A nanobody against an actinomycete glutaredoxin domain

The surface covered by the nanobody lay near the N-terminus of a glutaredoxin domain-containing protein from Actinomycetota. It comprised a helix, basic at one end and acidic at the other, and the neighbouring loops and strands. All structures and outcomes described here were computed, and none rests on a binding measurement.

Target sequence: MSKRDLLVLCHPRCSTCKRALRWLDDHGIPYELRDIVRDNPSAEELAAWHRLSGLPIRRLFNTSGTLYREQGVRARLDAGMTDEECYGLLATSGMLVRRPLVVGDGLALVGFREREWEGRLL

Starting nanobody (VHH) sequence: QVQLVETGGGSVQAGDSLTLSCAASERLFDLRPMGWYRQVPGKEREPVAALYIKADKTNYADSVEGRFTISRDNAKNTMYLRMSSLKPEDTAVYYCAARGFSDDWYLYLYWGQGTQVTVSS

Predicted complex (target, then binder):
């Protein structure tokens, strides 16, 4: 089928991820799964995907997570962490990375936004 | 827990046809993705065909496209793989696979026990 398969980074039992995978399945969109915690993204991957996403770096963070709060990430960001410092931090644990994360040829989608996914994947 | 049971395997000659069946313990609309995989001893399982029931789409591996057809009978909760123009290279254990449509969601697929297909020259 598609030679340019999507890669979806998800965490098991994540409700948003469940909704997103169901959306992909319901639209017949092939993808490969990657466990965002057990096989977490590298700093190099995050840098490339951040550039492709066109989003502010803060949007790559899982702000609702315990680890985000415990490490004081909000305050560190407010104090002016560089993009490179953010990639390094995100690469320490997939629990810090916002999910689902969809990566394809020339695209990176962060979080499940149905309207955006309709425009980019359909 | 989703249960999947494959039937229809057997020994045939090159050029013959076989149809595999996968009976599911749940409605097919509650299972996705659904599909067929195969495994040759000493190698990893490889995808053969996928069925996207709601989208009414199918996907095939390059090695079987044009020869294999995936289909379904929703009333019987059964998925099929019709294999024609079989080649010795198609010899493998064939598995059906699905992801459950329960309140709990998992990244991993449910697998049947497999059914052997052997194609002789």
């Amino acid at each position: 089928m598609s030679k340019r398969d999507l890669l979806v980074l998800c965490h098991p039992r994540c409700s948003t991820c469940k909704r997103a995978l169901r959306w992909l399945d319901d639209h017949g969109i092939p993808y490969e799964l990657r466990d965002i915690v057990r096989d977490n993204p590298s700093a190099e991957e995050l840098a490339a995907w951040h550039r492709l996403s066109g989003l502010p770096i803060r949007r790559l963070f899982n702000t609702s997570g315990t680890l985000y709060r415990e490490q004081g990430v909000r305050a560190r960001l407010d104090a002016g962490m560089t993009d490179e410092e953010c990639y390094g931090l995100l690469a320490t644990s997939g629990m810090l990375v916002r999910r689902p994360l969809v990566v394809g040829d020339g695209l990176a989608l962060v979080g499940f936004r149905e309207r955006e996914w309709e425009g980019r994947l359909l | 827990q989703v249960q999947l049971v494959e039937t229809g395997g057997g020994s045939v000659q090159a050029g013959d046809s076989l149809t595999l069946s996968c009976a599911a313990s749940e409605r097919l609309f509650d299972l996705r993705p659904m599909g067929w995989y195969r495994q040759v001893p000493g190698k990893e399982r490889e995808p053969v065909a996928a069925l996207y029931i709601k989208a009414d789409k199918t996907n095939y591996a390059d090695s079987v496209e044009g020869r294999f057809t995936i289909s379904r009978d929703n009333a019987k909760n059964t998925m099929y793989l019709r294999m024609s123009s079989l080649k010795p290279e198609d010899t493998a254990v064939y598995y059906c696979a699905a992801r459950g449509f329960s309140d709990d969601w998992y990244l991993y697929l449910y697998w049947g026990q497999g059914t052997q297909v052997t194609v002789s020259s």

Residues are numbered sequentially along each chain. Each trial introduced two mutations into the binder and was compared with the reference, the best design up to that point.

In the first trial, Arg32→Gln in CDR1 and Tyr52→Leu in CDR2 greatly weakened the predicted complex, and no reliable binding mode emerged. Arg32 had formed a salt bridge with the target's Asp26, and Tyr52 had rested on its Asp25 and Gly28. Losing either the charge or the ring could have been responsible.

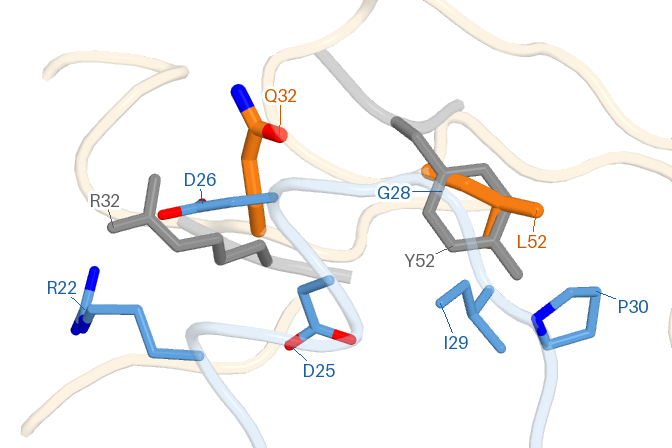
Arg32→Gln and Tyr52→Leu overlaid on the earlier pose near target Asp25, Asp26 and Gly28, with old side chains gray, new ones orange and target residues blue. Here and below, any dashes link polar atoms that lie close in one sampled model; the text follows the consensus of the predictions, so the two can differ.

Predicted affinity after Tyr52→Ile and Lys57→Arg, both in CDR2, stood far below that of the reference, without a dependable pose. Lys57 had only grazed target His27 and Gly28, and arginine kept its charge, so suspicion fell on the exchange of a flat ring for a branched side chain.

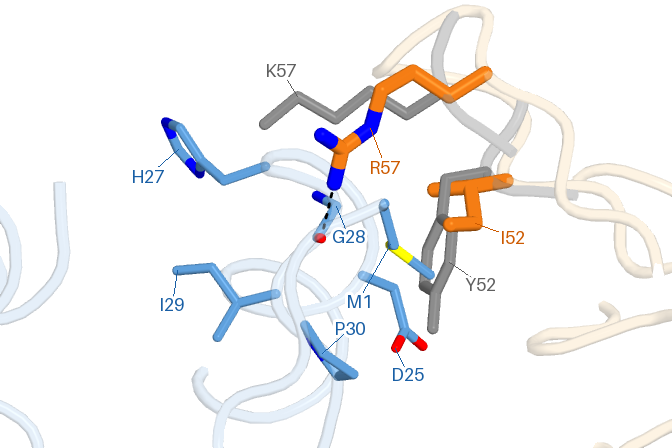
Tyr52→Ile and Lys57→Arg beside target Asp25, His27 and Gly28.

Lys54→His with Asn59→Ser, also in CDR2, was predicted to reduce affinity sharply, leaving the binder's position uncertain. Asn59 had scarcely reached target Pro30, whereas Lys54 had made a salt bridge with target Asp26, which a shorter, mostly neutral histidine would be unlikely to sustain.

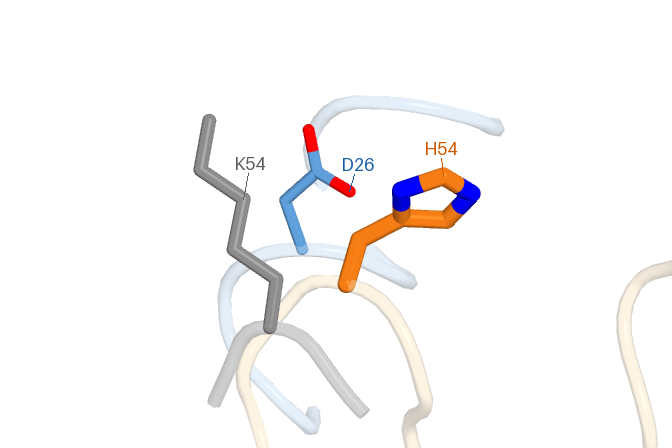
Lys54→His beside target Asp26.

Owing to Tyr52→Arg and the CDR3 mutation Arg99→Ile, the modelled complex became much weaker and lacked a credible pose. Arg99 had only brushed target Tyr31 and Leu33. A positive charge near target Asp25 might seem attractive, but in this pairing it did not compensate for the tyrosine's packing.

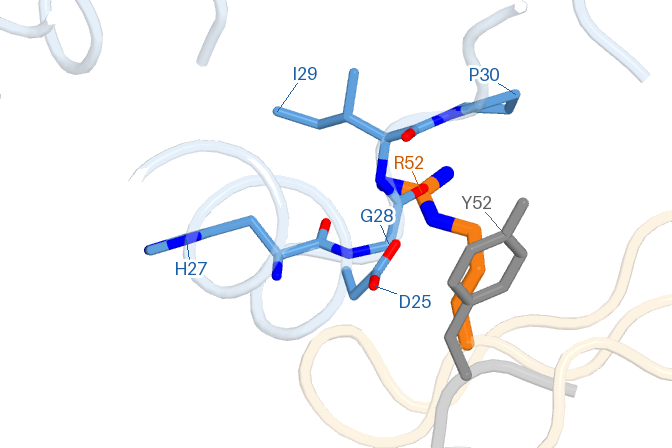
Tyr52→Arg overlaid on the earlier pose, near target Asp25 and Gly28.

After Pro33→Lys in CDR1 and Ala55→Ile in CDR2, expected affinity lay far below the reference, again with no trustworthy placement. Pro33 had lightly touched target Asp25. Ala55 had sat against target His27 and made a backbone hydrogen bond to target Asp26, a close approach that may leave little room for isoleucine.

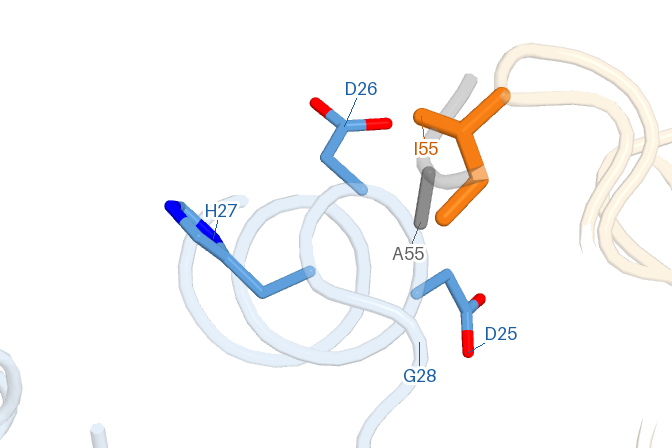
Ala55→Ile beside target Asp26 and His27.

The CDR3 mutations Phe101→Tyr and Tyr106→Trp were predicted to enhance affinity, and this design became the reference. Phe101 had packed only on target Arg22. Tyr101 lay along target Lys18, Leu21, Arg22 and Asp25, with hydrogen bonds to Lys18, Asp25 and the backbone of Leu21. Where Tyr106 had made no stable contact, Trp106 covered target Pro12, Arg13, Cys17, Lys18 and Leu21. Both the added hydroxyl and the broader ring plausibly contributed.

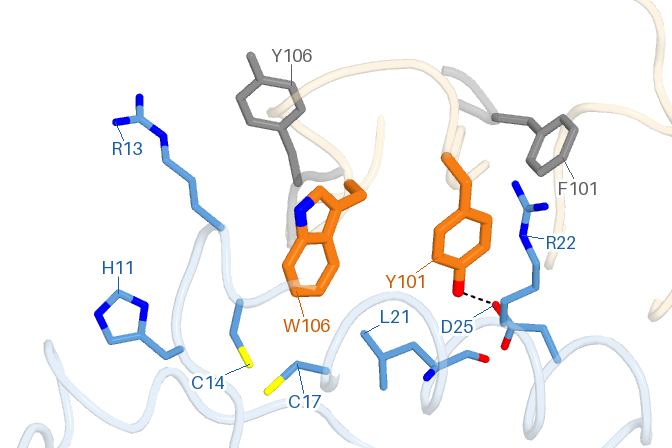
Phe101→Tyr and Tyr106→Trp with target Arg13, Cys17, Leu21, Arg22 and Asp25.

With Arg32→Lys and Pro33→Gln, the computed complex weakened greatly and its arrangement became unreliable. Arg32 had paired with target Asp26, and Pro33 now packed on target Asp25. Keeping the positive charge was thus insufficient, although the contacts did not show which mutation was at fault.

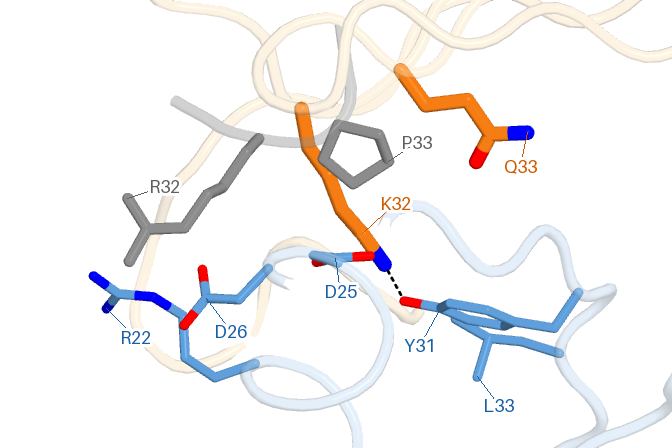
Arg32→Lys and Pro33→Gln near target Arg22, Asp25 and Asp26.

Predicted affinity after Ala55→Leu and the CDR3 mutation Asp104→Gly fell far short of the reference, and no pose could be trusted. Asp104, initially salt-bridged to target Arg13, by now hardly touched it. Crowding against target His27 would account for both leucine and isoleucine at position 55, though glycine might also have loosened CDR3.

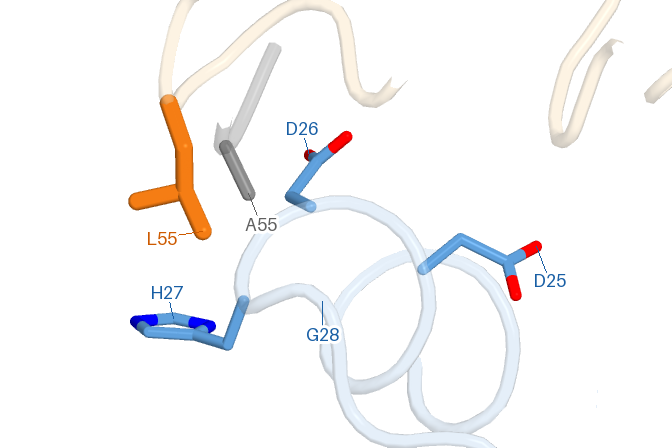
Ala55→Leu beside target Asp26 and His27.

Arg32→Ser together with Leu107→Trp in CDR3 was predicted to raise affinity, and both were carried forward. Leu107 had packed on target Pro12 alone, while the larger indole also reached target Cys10, His11, Leu33 and Asp35. Ser32 merely grazed target Asp25, giving up the salt bridge to Asp26 but removing a positive charge from beside the target's Arg22. Wider packing and reduced repulsion may have outweighed the loss of that bridge and of Trp106's contact with target Arg13.

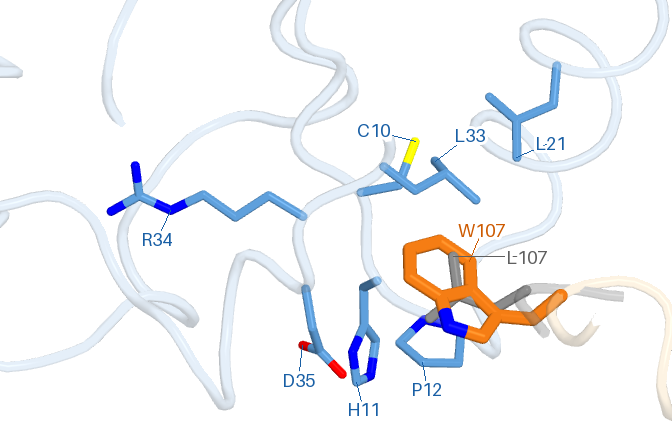
Leu107→Trp with target Cys10, His11, Pro12, Leu33 and Asp35.

Tyr52→Thr and Asn59→Trp left the modelled complex far weaker, with no convincing pose. Threonine was probably too small to cover target Asp25 and Gly28 as the tyrosine had, and tryptophan may have been too large where Asn59 had met target Met1.

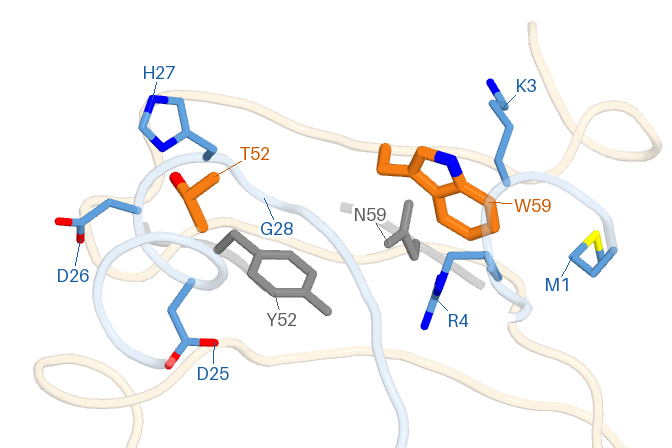
Tyr52→Thr and Asn59→Trp near target Met1, Asp25 and Gly28.

Expected affinity after Tyr52→Pro and Tyr101→Phe stood far below that of the reference, and the pose was unresolved. Phenylalanine lacked the hydroxyl with which Tyr101 could bond to target Asp25. It had been compatible with a pose in the starting design, however, so proline, which removed the ring at 52 and constrained the backbone, was the likelier cause.

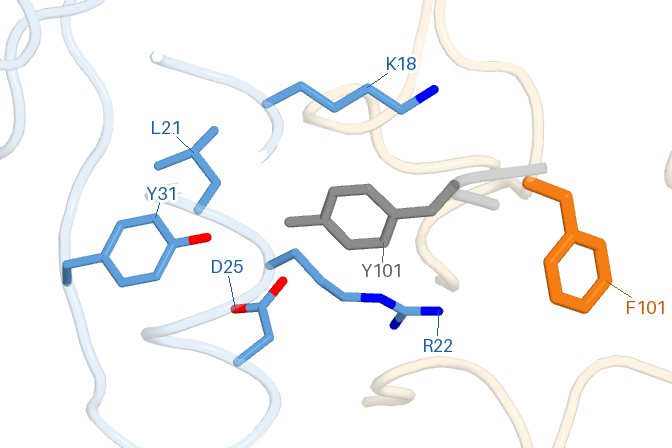
Tyr101→Phe overlaid on the earlier pose, with target Lys18, Leu21, Arg22 and Asp25.

Pro33→Gly with Tyr101→Trp was predicted roughly to preserve affinity, and the reference was retained. Trp101 kept the packing on target Lys18, Leu21 and Arg22 and the backbone hydrogen bond to Lys18, but lost the tyrosine's other hydrogen bonds. Gly33 made little contact with target Asp25, and the binder's Arg99 lost a salt bridge to it, while Lys57 lost a hydrogen bond to target His27. A new hydrogen bond from Ser32 to Asp25 may have offset some of this.

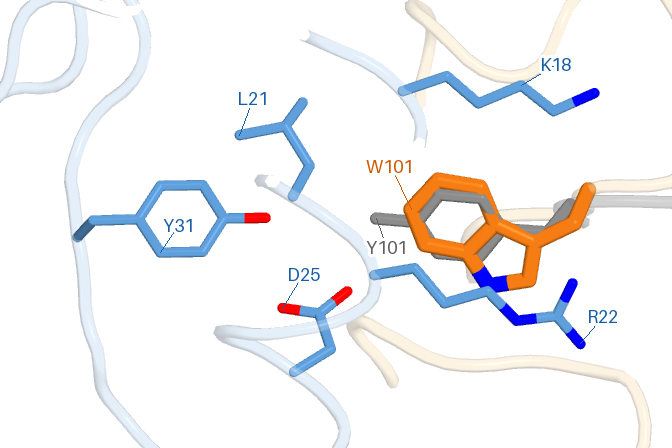
Tyr101→Trp with target Lys18, Leu21, Arg22 and Asp25.

Owing to Pro33→Met and Tyr101→Arg, the predicted complex strengthened, giving a new reference. Arg101 gave up the tyrosine's hydrogen bonds but packed on target Arg22, despite their like charges, and formed a salt bridge with target Asp26. Met33 only skimmed target Asp25, while Ser32 gained a hydrogen bond to that residue and Asn59 settled on target Pro30. The binder's Lys54 also no longer lay close to target Arg22. The gain may therefore have reflected a better arrangement of charges around the acidic end of the helix.

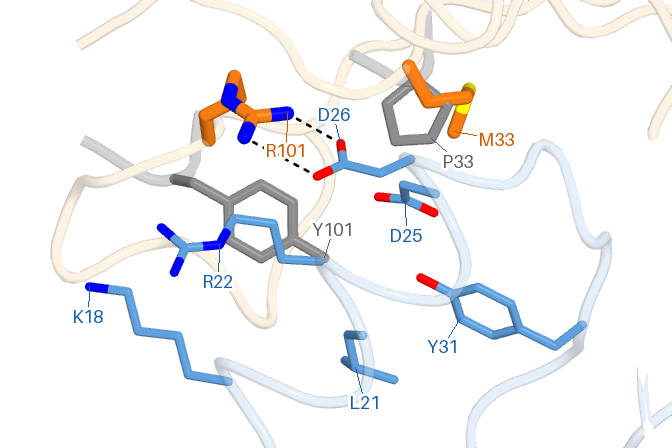
Tyr101→Arg and Pro33→Met near target Arg22, Asp25 and Asp26.

Computed affinity after Tyr52→Trp and Lys54→Tyr stood below that of the reference. Trp52 kept the packing on target Asp25 and Gly28 and reached target Pro30, which Asn59 ceased to contact. Tyr54 lay against target Asp26 as the lysine had, but without a complementary charge. The surviving pose suggested that an aromatic ring suited position 52, although either mutation could have caused the decline.

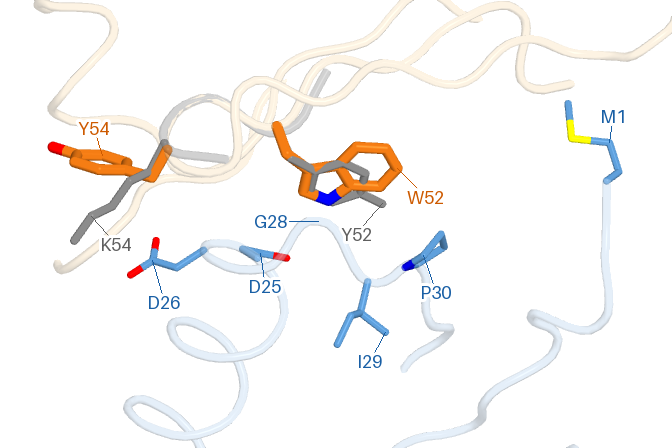
Tyr52→Trp and Lys54→Tyr with target Asp25, Asp26, Gly28 and Pro30.

Ser102→Asp and Trp106→Glu, both in CDR3, were predicted to reduce affinity. Ser102 had lightly touched target Lys18 and Arg22, and Asp102 only brushed the latter. Glu106 kept none of the tryptophan's contacts with target Pro12, Cys17, Lys18 and Leu21, although the binder's Trp105 gained packing on Lys18. Despite its basic residues, this patch appeared to prefer nonpolar cover to negative charge.

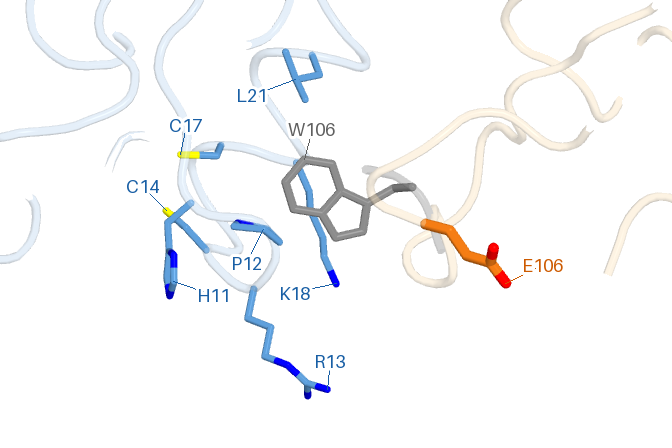
Trp106→Glu with target Pro12, Cys17, Lys18 and Leu21.

Following Tyr52→Glu and Asn59→Thr, the modelled complex weakened severely and had no dependable geometry. Glutamate replaced the ring with a negative charge that would face target Asp25. Asn59 had packed on target Met1 and Pro30 and hydrogen-bonded to the backbone of target Ser2, contacts that threonine might not reproduce.

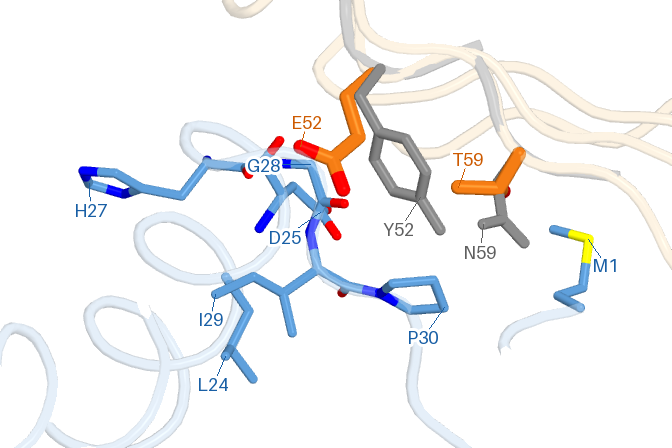
Tyr52→Glu and Asn59→Thr overlaid on the earlier pose, near target Met1, Asp25, Gly28 and Pro30.

Predicted affinity after Tyr52→Asn and Lys54→Arg was far below the reference, with the binder's placement in doubt. Arginine preserved the charge with which Lys54 had rested against target Asp26, so the loss of aromatic packing on target Asp25 and Gly28 was the more probable explanation.

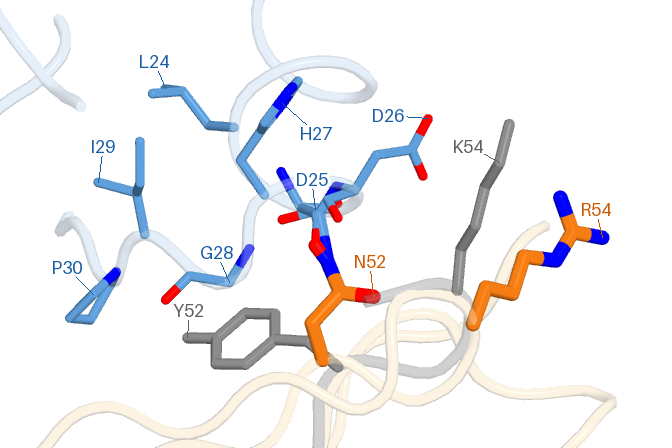
Tyr52→Asn and Lys54→Arg near target Asp25, Asp26 and Gly28.

The best design overall was that of the thirteenth trial, which differed from the start by Arg32→Ser, Pro33→Met, Phe101→Arg, Tyr106→Trp and Leu107→Trp. It was predicted to bind far better than the starting nanobody, although its interface was modelled with only moderate confidence.

Final sequence: QVQLVETGGGSVQAGDSLTLSCAASERLFDLSMMGWYRQVPGKEREPVAALYIKADKTNYADSVEGRFTISRDNAKNTMYLRMSSLKPEDTAVYYCAARGRSDDWWWYLYWGQGTQVTVSS

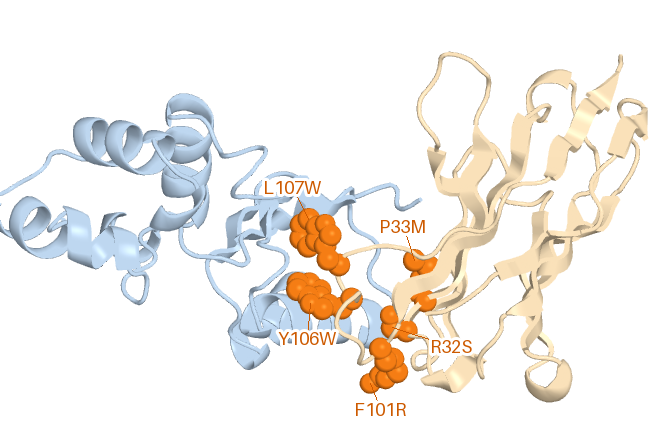
The whole final complex, with the target pale blue, the binder pale orange and side chains that differ from the start as orange spheres.

Since mutations were always paired, the preferences of individual positions remain inferences. The predictions favored large aromatic side chains at binder positions 106 and 107, covering the target from Pro12 to Leu21 on one side and to Leu33 on the other. Around target Asp25 and Asp26 they favored polar and basic partners: Ser32 for a hydrogen bond, Arg99 and Arg101 for salt bridges, and Lys54 alongside. Position 101 also accepted tyrosine or tryptophan. In CDR2 they favored Tyr52 over target Asp25 and Gly28, a small Ala55 against target His27, and Asn59 at the target's N-terminus. They argued against glutamate at 106, bulk at 55 and, most consistently, any non-aromatic residue at 52.